# Substitutions in a Minibinder for Sphingomyelin Phosphodiesterase

Target, a sphingomyelin phosphodiesterase sequence from Amniota: MEGDLTLQLRIFDLNCWAIRYLSKRRQERVQLIGDMLRRERFDLVLLQEVWSEQDYSDLKARLGGCYPFSHYFRRSPGFSSMSMSPM

Starting binder: EELSLKDFGSEESIEALAKFLLKQVKSGDPGTVKRITISIPKGKNLSKIIEKFLKKIEEYRKKNKDKKAVAFFFVSKELLEQ

Predicted starting complex, target first:
Amino acid sequence: MEGDLTLQLRIFDLNCWAIRYLSKRRQERVQLIGDMLRRERFDLVLLQEVWSEQDYSDLKARLGGCYPFSHYFRRSPGFSSMSMSPM
Amino acid sequence: EELSLKDFGSEESIEALAKFLLKQVKSGDPGTVKRITISIPKGKNLSKIIEKFLKKIEEYRKKNKDKKAVAFFFVSKELLEQ
């Protein structure tokens, strides 16, 4: 009759600028975040205000076994129409 | 910090989740664990629903003019295997 799948999800939201002070070293911050996420095993993770595309690449490499699907929302250009850049 | 969504996959349920997540992140709390109960109608494709959710997140970031930041979204292996 019905066939809905009911799931209880653990979702982690993190604003990364708020933890910038954990370490001045980018690699240490990425490692700490990666280790925590692998240990906690959330269903979904949203990290906002992260620092760079390189940080995404590093996290993706560390997390691929536990979180094989990921997406990167790049900084969008301003509202200006000068958005002729393909980036 | 809990949300329950029925008929998950509809535009309204996806929008509700997107608003819930974006609102909580900007509250000044550096990190929060949220627990969400969703009911997905039989036959719905979870991967397709995730794609719709990502589009809604992007729309909200654009609407809020969030030009300084990037965001990373990760989906666990366990959830993908549902």
């Amino acid at each position: 009759m019905e066939g809905d799948l009911t799931l209880q999800l653990r979702i982690f939201d993190l604003n990364c600028w708020a933890i910038r002070y954990l370490s001045k070293r980018r690699q240490e911050r990425v490692q700490l975040i990666g280790d925590m996420l692998r240990r906690e095993r959330f269903d979904l993770v949203l990290l906002q205000e992260v620092w760079s595309e390189q940080d995404y690449s590093d996290l993706k490499a560390r997390l691929g076994g536990c979180y094989p699907f990921s997406h990167y929302f790049r900084r969008s250009p301003g509202f200006s129409s000068m958005s002729m850049s393909p980036m | 910090e809990e949300l329950s969504l029925k008929d998950f996959g509809s535009e309204e349920s996806i929008e509700a989740l997107a608003k819930f997540l974006l609102k909580q992140v900007k509250s000044g709390d550096p990190g929060t664990v949220k627990r969400i109960t969703i009911s997905i109608p039989k036959g719905k494709n979870l991967s397709k629903i995730i794609e719709k959710f990502l589009k809604k997140i992007e729309e909200y970031r654009k609407k809020n003019k969030d030009k300084k930041a990037v965001a990373f979204f990760f989906v666990s292996k366990e959830l993908l295997e549902q």

The site includes three target strands, Leu5–Asn15, Leu44–Gln48 and Phe69–Phe73, and a helix bearing Tyr56, Leu59 and Leu63. The binder's second strand pairs with the first of these, and its third strand runs between the other two.

Every structure and binding outcome here is computed, and none is measured. Substitutions are made in the running best, initially the starting binder, and are kept only when they improve on it.

## Trial 1

Problem: Evaluate how Ile40Val/Val70Pro affects this binder compared with the running best.

Solution: It is predicted to outperform the reference, and both substitutions carry forward. Val40, on the second strand, keeps its backbone hydrogen bond to target Leu5 but stops packing there. Pro70 touches target Phe73, as valine did. The contacts do not explain the gain, though proline may stiffen its loop.

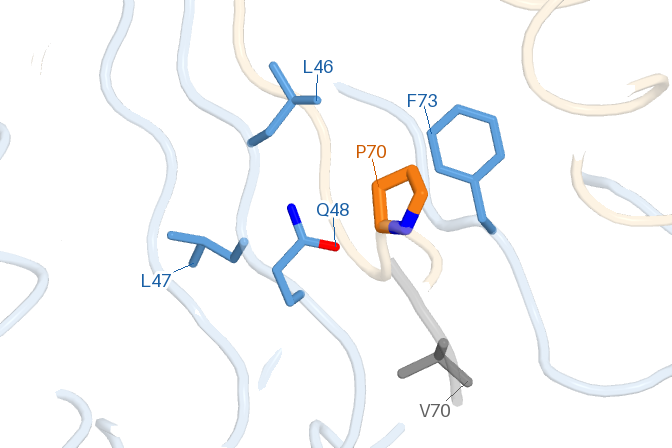
Val70Pro near target Leu46, Gln48 and Phe73, with the old side chain overlaid in gray, the new one orange and target residues blue. In every panel, a dashed line is a polar contact in that particular model; a bond that most other predictions lack is treated as absent in the text.

## Trial 2

Problem: Does the Ile36Phe/Phe72Pro variant bind less well than the running best?

Solution: Yes, much less well, by prediction. On the second strand, Phe36 leaves target Leu9 and moves its backbone bond to target Ile11, suggesting that the bulky ring displaces the strand. On the third, Pro72 gains target Val50 but loses Trp51, Asp55 and Leu59. Either change could contribute.

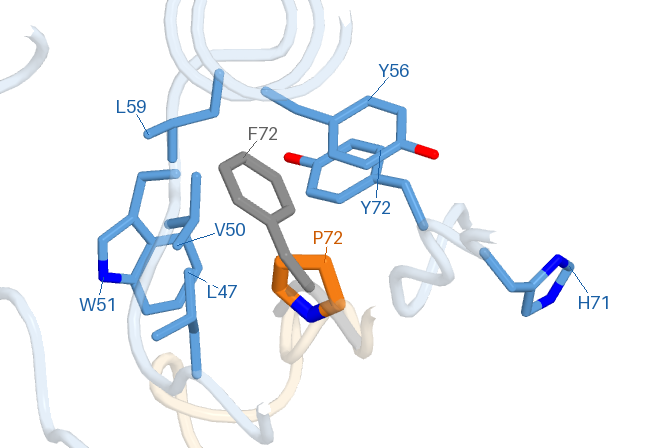
Phe72Pro among target Leu47, Val50, Tyr56 and Tyr72.

## Trial 3

Problem: Is Val33Ala/Ile36Phe deleterious to binding?

Solution: Yes, it is predicted to be strongly deleterious. The pose shifts, and Ala33 trades target Phe42 for Phe12. Phe36 again bonds to target Ile11 instead of Leu9, strengthening the suspicion that its ring disturbs strand pairing.

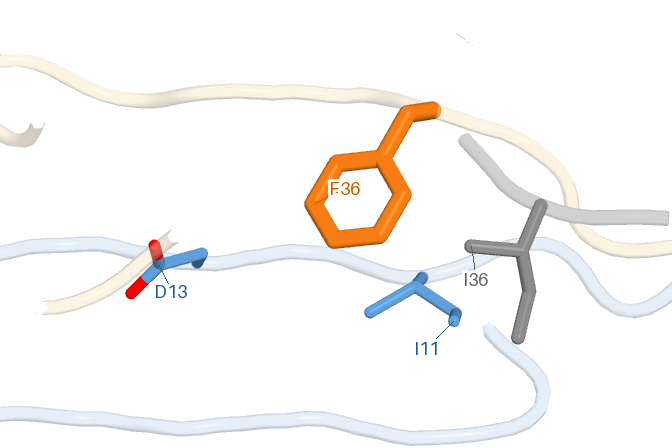
Ile36Phe beside target Ile11 and Asp13, with the old binder overlaid.

## Trial 4

Problem: Evaluate Ile38Arg/Ala71Asp against the running best.

Solution: It is expected to underperform by a wide margin. Arg38 loses isoleucine's packing on target Leu7 and Leu9, and its backbone bond moves from the former to the latter. Asp71 adds hydrogen bonds to the backbone of target Glu49 and Val50 but leaves Trp51. Placing charges on nonpolar surfaces may cost more than these bonds repay.

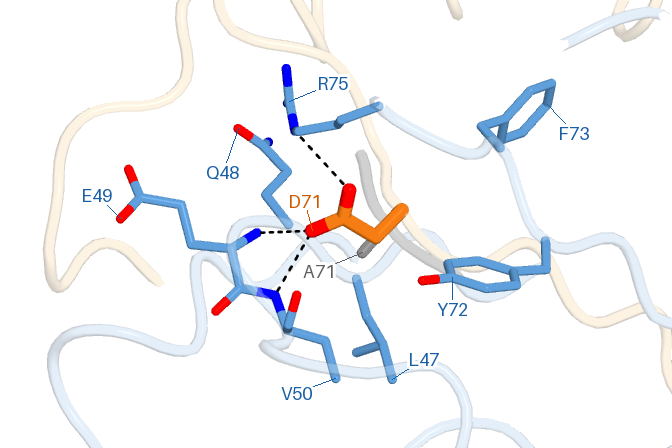
Ala71Asp near target Leu47, Glu49 and Val50.

## Trial 5

Problem: Does the Ala71Ser/Phe74Trp variant bind less well?

Solution: Yes, predicted binding is far weaker. Ser71 adds a hydrogen bond to the backbone of target Glu49, while binder Ala69 loses one. Trp74, on the third strand, keeps phenylalanine's contacts and adds target Leu47 and Leu59. The contacts leave the loss unexplained, although the larger ring may crowd its pocket.

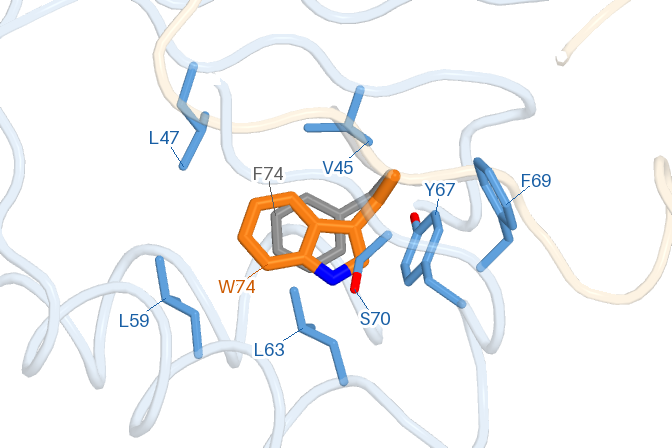
Phe74Trp among target Leu47, Leu59, Leu63 and Tyr67.

## Trial 6

Problem: Is Ala71Phe/Phe72Pro deleterious to binding?

Solution: No, it is predicted to be advantageous, and both substitutions join the running best. Phe71 gives up target Trp51 and a backbone bond to Leu47 but packs against target Leu46, Gln48 and Phe73. Pro72 makes the same contacts as in Trial 2. The new ring may more than replace the one removed next door, but neither substitution is tested alone.

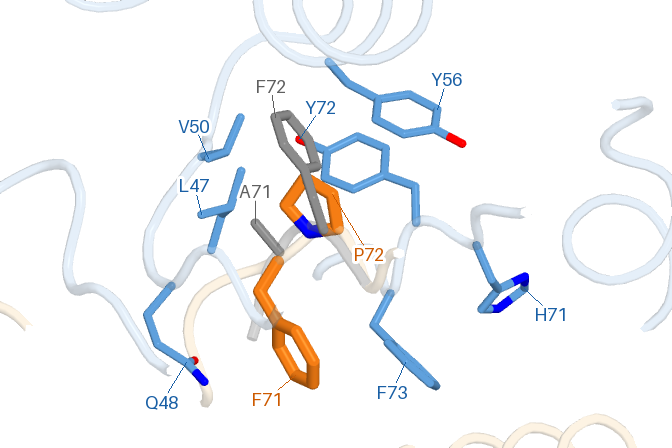
Ala71Phe/Phe72Pro near target Leu47, Gln48, Tyr56 and Phe73.

## Trial 7

Problem: Evaluate how Gly28Asn/Arg35Thr affects this binder.

Solution: It is predicted to underperform the reference. Loop position 28 makes no lasting target contact with either residue. Thr35 removes a positive charge near target Arg10 and packs on target Gln8, which looks favorable. These contacts do not explain the decline; the loop may need glycine's flexibility.

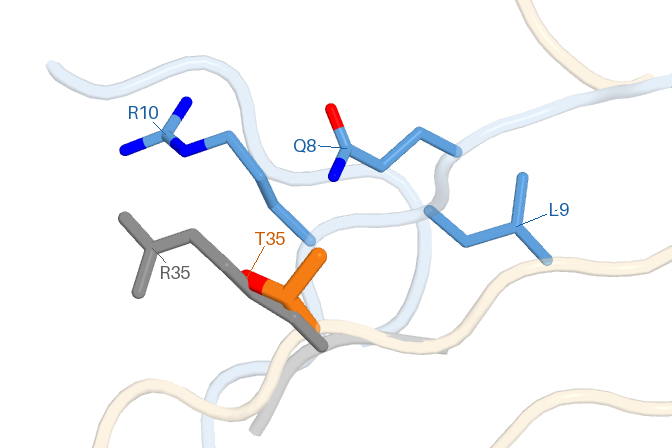
Arg35Thr beside target Gln8 and Arg10.

## Trial 8

Problem: Does the Arg61Pro/Phe71Ala variant bind less well?

Solution: Yes, far less well in the model. Pro61 loses arginine's hydrogen bonds to the backbone of target Phe73 and Arg74, and may distort the binder's second helix. Ala71 loses packing on target Leu46 and Phe73, along with its backbone bond to the latter. Both changes plausibly loosen the hold on that target ring.

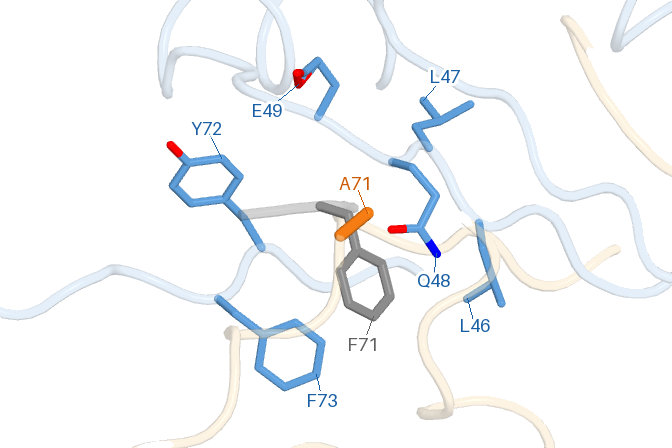
Phe71Ala near target Leu46, Gln48 and Phe73.

## Trial 9

Problem: Is Val25Ala/Val33Ala deleterious to binding?

Solution: Yes, it is predicted to be deleterious. Ala25, in a loop, gains contact with target Gln48. Ala33 retains target Phe12 but no longer reaches Phe42, and the backbone bond to target Asp13 passes from binder Thr32 to Lys34. Smaller side chains may anchor this end of the strand less firmly.

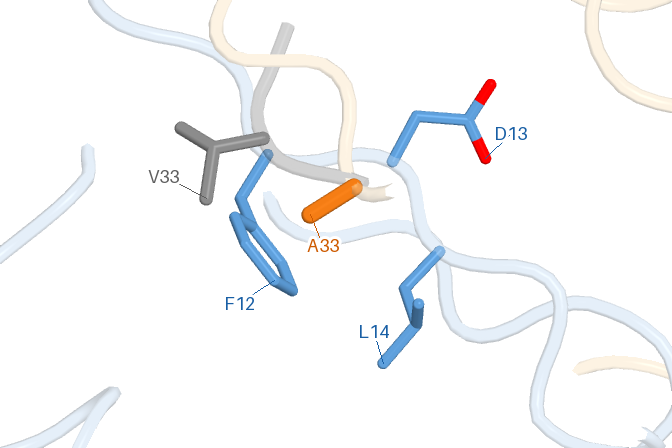
Val33Ala near target Phe12 and Leu14, with the old binder overlaid.

## Trial 10

Problem: Evaluate Lys34Ser/Ile36Phe against the running best.

Solution: It is expected to fall far short. Ser34 loses the salt bridge to target Asp13. Its backbone bond moves from target Ile11 to Asp13, while that of Phe36 moves from target Leu9 to Ile11. The strand appears to slip by two residues, as suspected with earlier Phe36 variants.

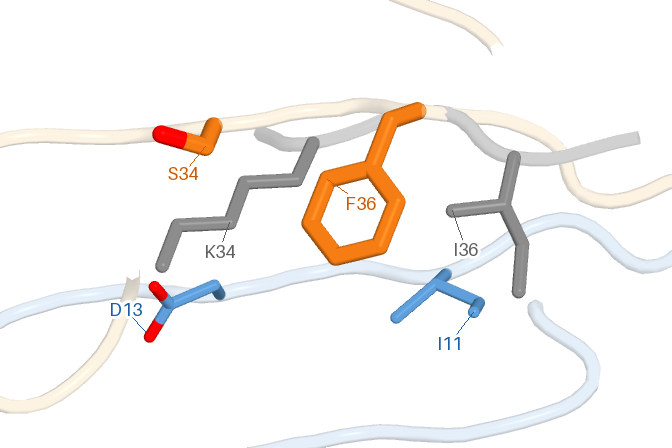
Lys34Ser/Ile36Phe beside target Ile11 and Asp13, with the old binder overlaid.

## Trial 11

Problem: Does the Lys62Glu/Phe73Ile variant bind less well?

Solution: No, it is predicted to bind about as well, and the running best stands. Helical position 62 has no stable target contact before or after. Ile73 loses target Leu44 but keeps target Leu46, Phe73 and the backbone bond to His71, so a branched hydrophobic residue seems sufficient. Binder Pro30 loses target Asn15 and Ile19, suggesting those contacts are dispensable.

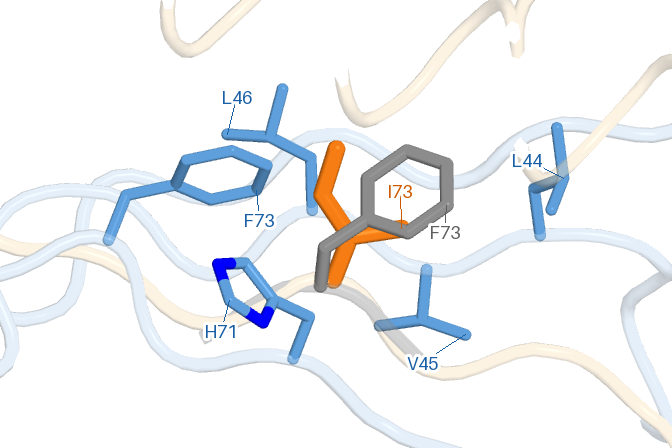
Phe73Ile near target Leu44, Leu46 and Phe73.

## Trial 12

Problem: Is Leu21Met/Phe74Met deleterious to binding?

Solution: Yes, severely so in the prediction. Met21, in the first helix, preserves packing on target Ile11 and Leu46. Met74 loses target Leu47, Tyr56 and Lys60, and the binder's second helix also sheds contacts. A flexible chain probably fills this pocket less well than a flat ring.

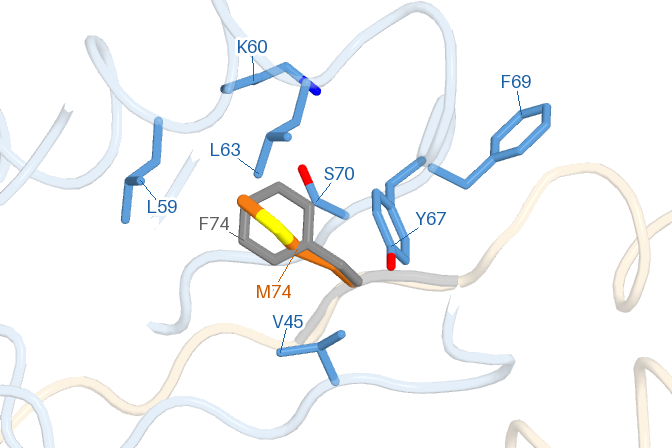
Phe74Met among target Leu59, Leu63 and Tyr67.

## Trial 13

Problem: Evaluate how Lys34Ser/Leu54Phe affects this binder.

Solution: It is predicted to underperform badly. Ser34 keeps its backbone bond to target Ile11 but loses the salt bridge to Asp13. Phe54, in the second helix, adds target His71 to its contacts with Phe69 and Phe73. The lost charge pair is a plausible cause, though crowding by Phe54 cannot be excluded.

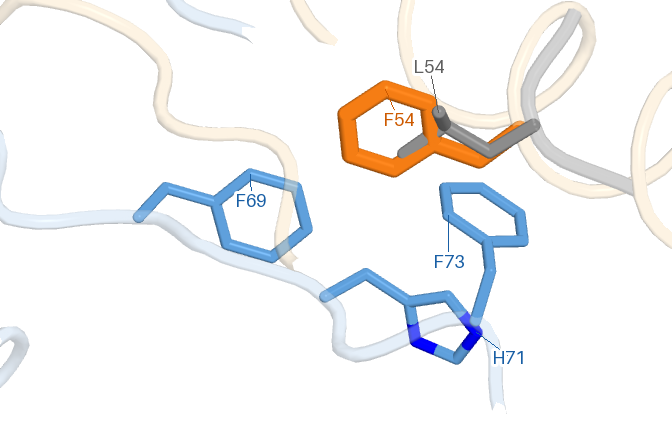
Leu54Phe against target Phe69, His71 and Phe73.

## Trial 14

Problem: Does the Arg35Gln/Phe74Trp variant bind less well?

Solution: Yes, its predicted binding is weaker. Gln35 replaces the like-charge encounter with target Arg10 by a hydrogen bond to target Gln8. Trp74 gains target Val45 and loses Lys60. Both tryptophan variants decline despite extensive packing, hinting at a poor fit, but both Arg35 replacements also accompany declines.

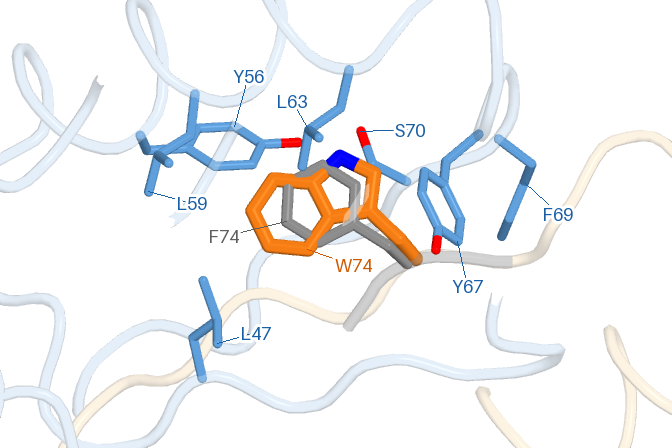
Phe74Trp among target Leu47, Tyr56, Leu59 and Tyr67.

## Trial 15

Problem: Is Phe74Ile/Lys77Tyr deleterious to binding?

Solution: Yes, it is predicted to be highly deleterious. The variant cannot be placed reliably on the target, so its contacts are unknown. It removes the pocket-filling ring of binder Phe74 and replaces Lys77, which rested on target Pro68. Earlier trials make the ring the likelier cause.

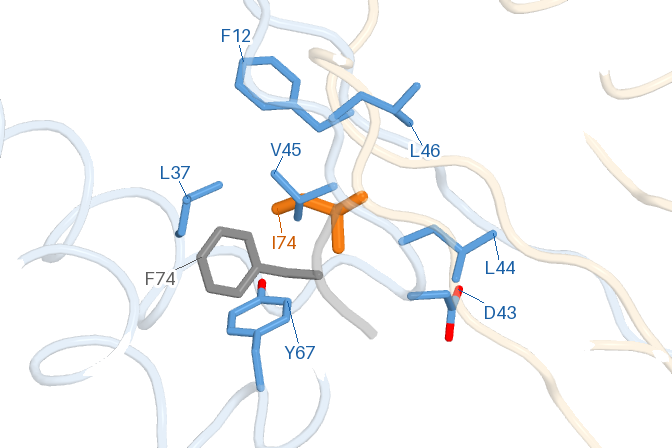
Phe74Ile, overlaid on the earlier design's pose, near target Val45 and Tyr67.

## Trial 16

Problem: Evaluate Ile36Val/Leu79Met against the running best.

Solution: It is predicted to roughly match the reference and is not kept. Val36 stops packing on target Leu9 but preserves the backbone bond there and still touches target Ile11. Met79, in the third helix, retains target Leu9, Asp43 and Leu44. Unlike phenylalanine, valine apparently fits position 36 without displacing the strand.

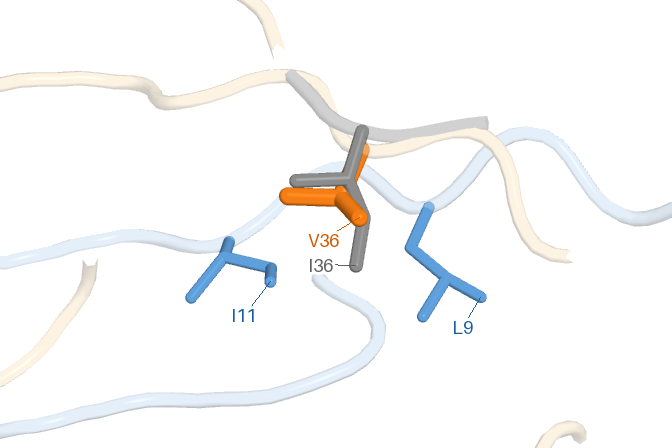
Ile36Val beside target Leu9 and Ile11.

## What this target wants

The best design comes from Trial 6, carries Ile40Val/Val70Pro/Ala71Phe/Phe72Pro, and is predicted to bind better than the start, with a confidently modelled interface.

Final binder: EELSLKDFGSEESIEALAKFLLKQVKSGDPGTVKRITISVPKGKNLSKIIEKFLKKIEEYRKKNKDKKAPFPFFVSKELLEQ

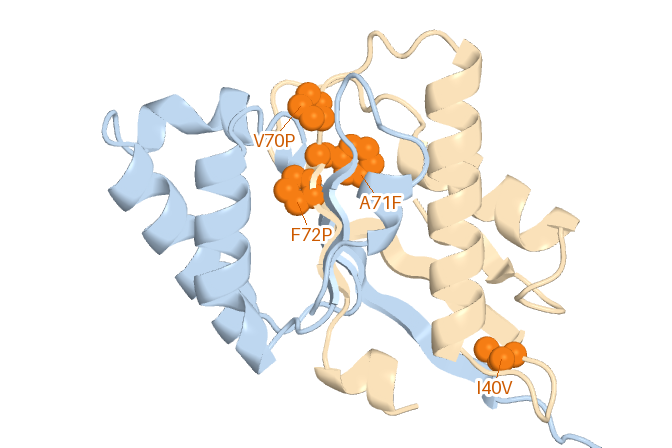
The final complex, with the target pale blue, the binder pale orange and substituted side chains as orange spheres.

Since substitutions come in pairs, preferences at single positions remain inferences. The predictions favor keeping both binder strands in register. On the second strand, that means Val33 against target Phe12 and Phe42, Lys34 paired with target Asp13, isoleucine or valine at 36, and hydrophobic Ile38 over target Leu7 and Leu9.

Around the third strand, they favor Pro70, Phe71 combined with Pro72, and phenylalanine or isoleucine at 73. Binder Phe74 appears best suited to the pocket lined by target Tyr56, Leu59, Leu63 and Tyr67, while binder Leu54 and Arg61 help enclose target Phe73.

They disfavor variants with phenylalanine at binder position 36, serine at 34, charges at 38 and 71, proline at 61, or tryptophan, methionine or isoleucine at 74. Extra contacts alone do not ensure better predicted binding.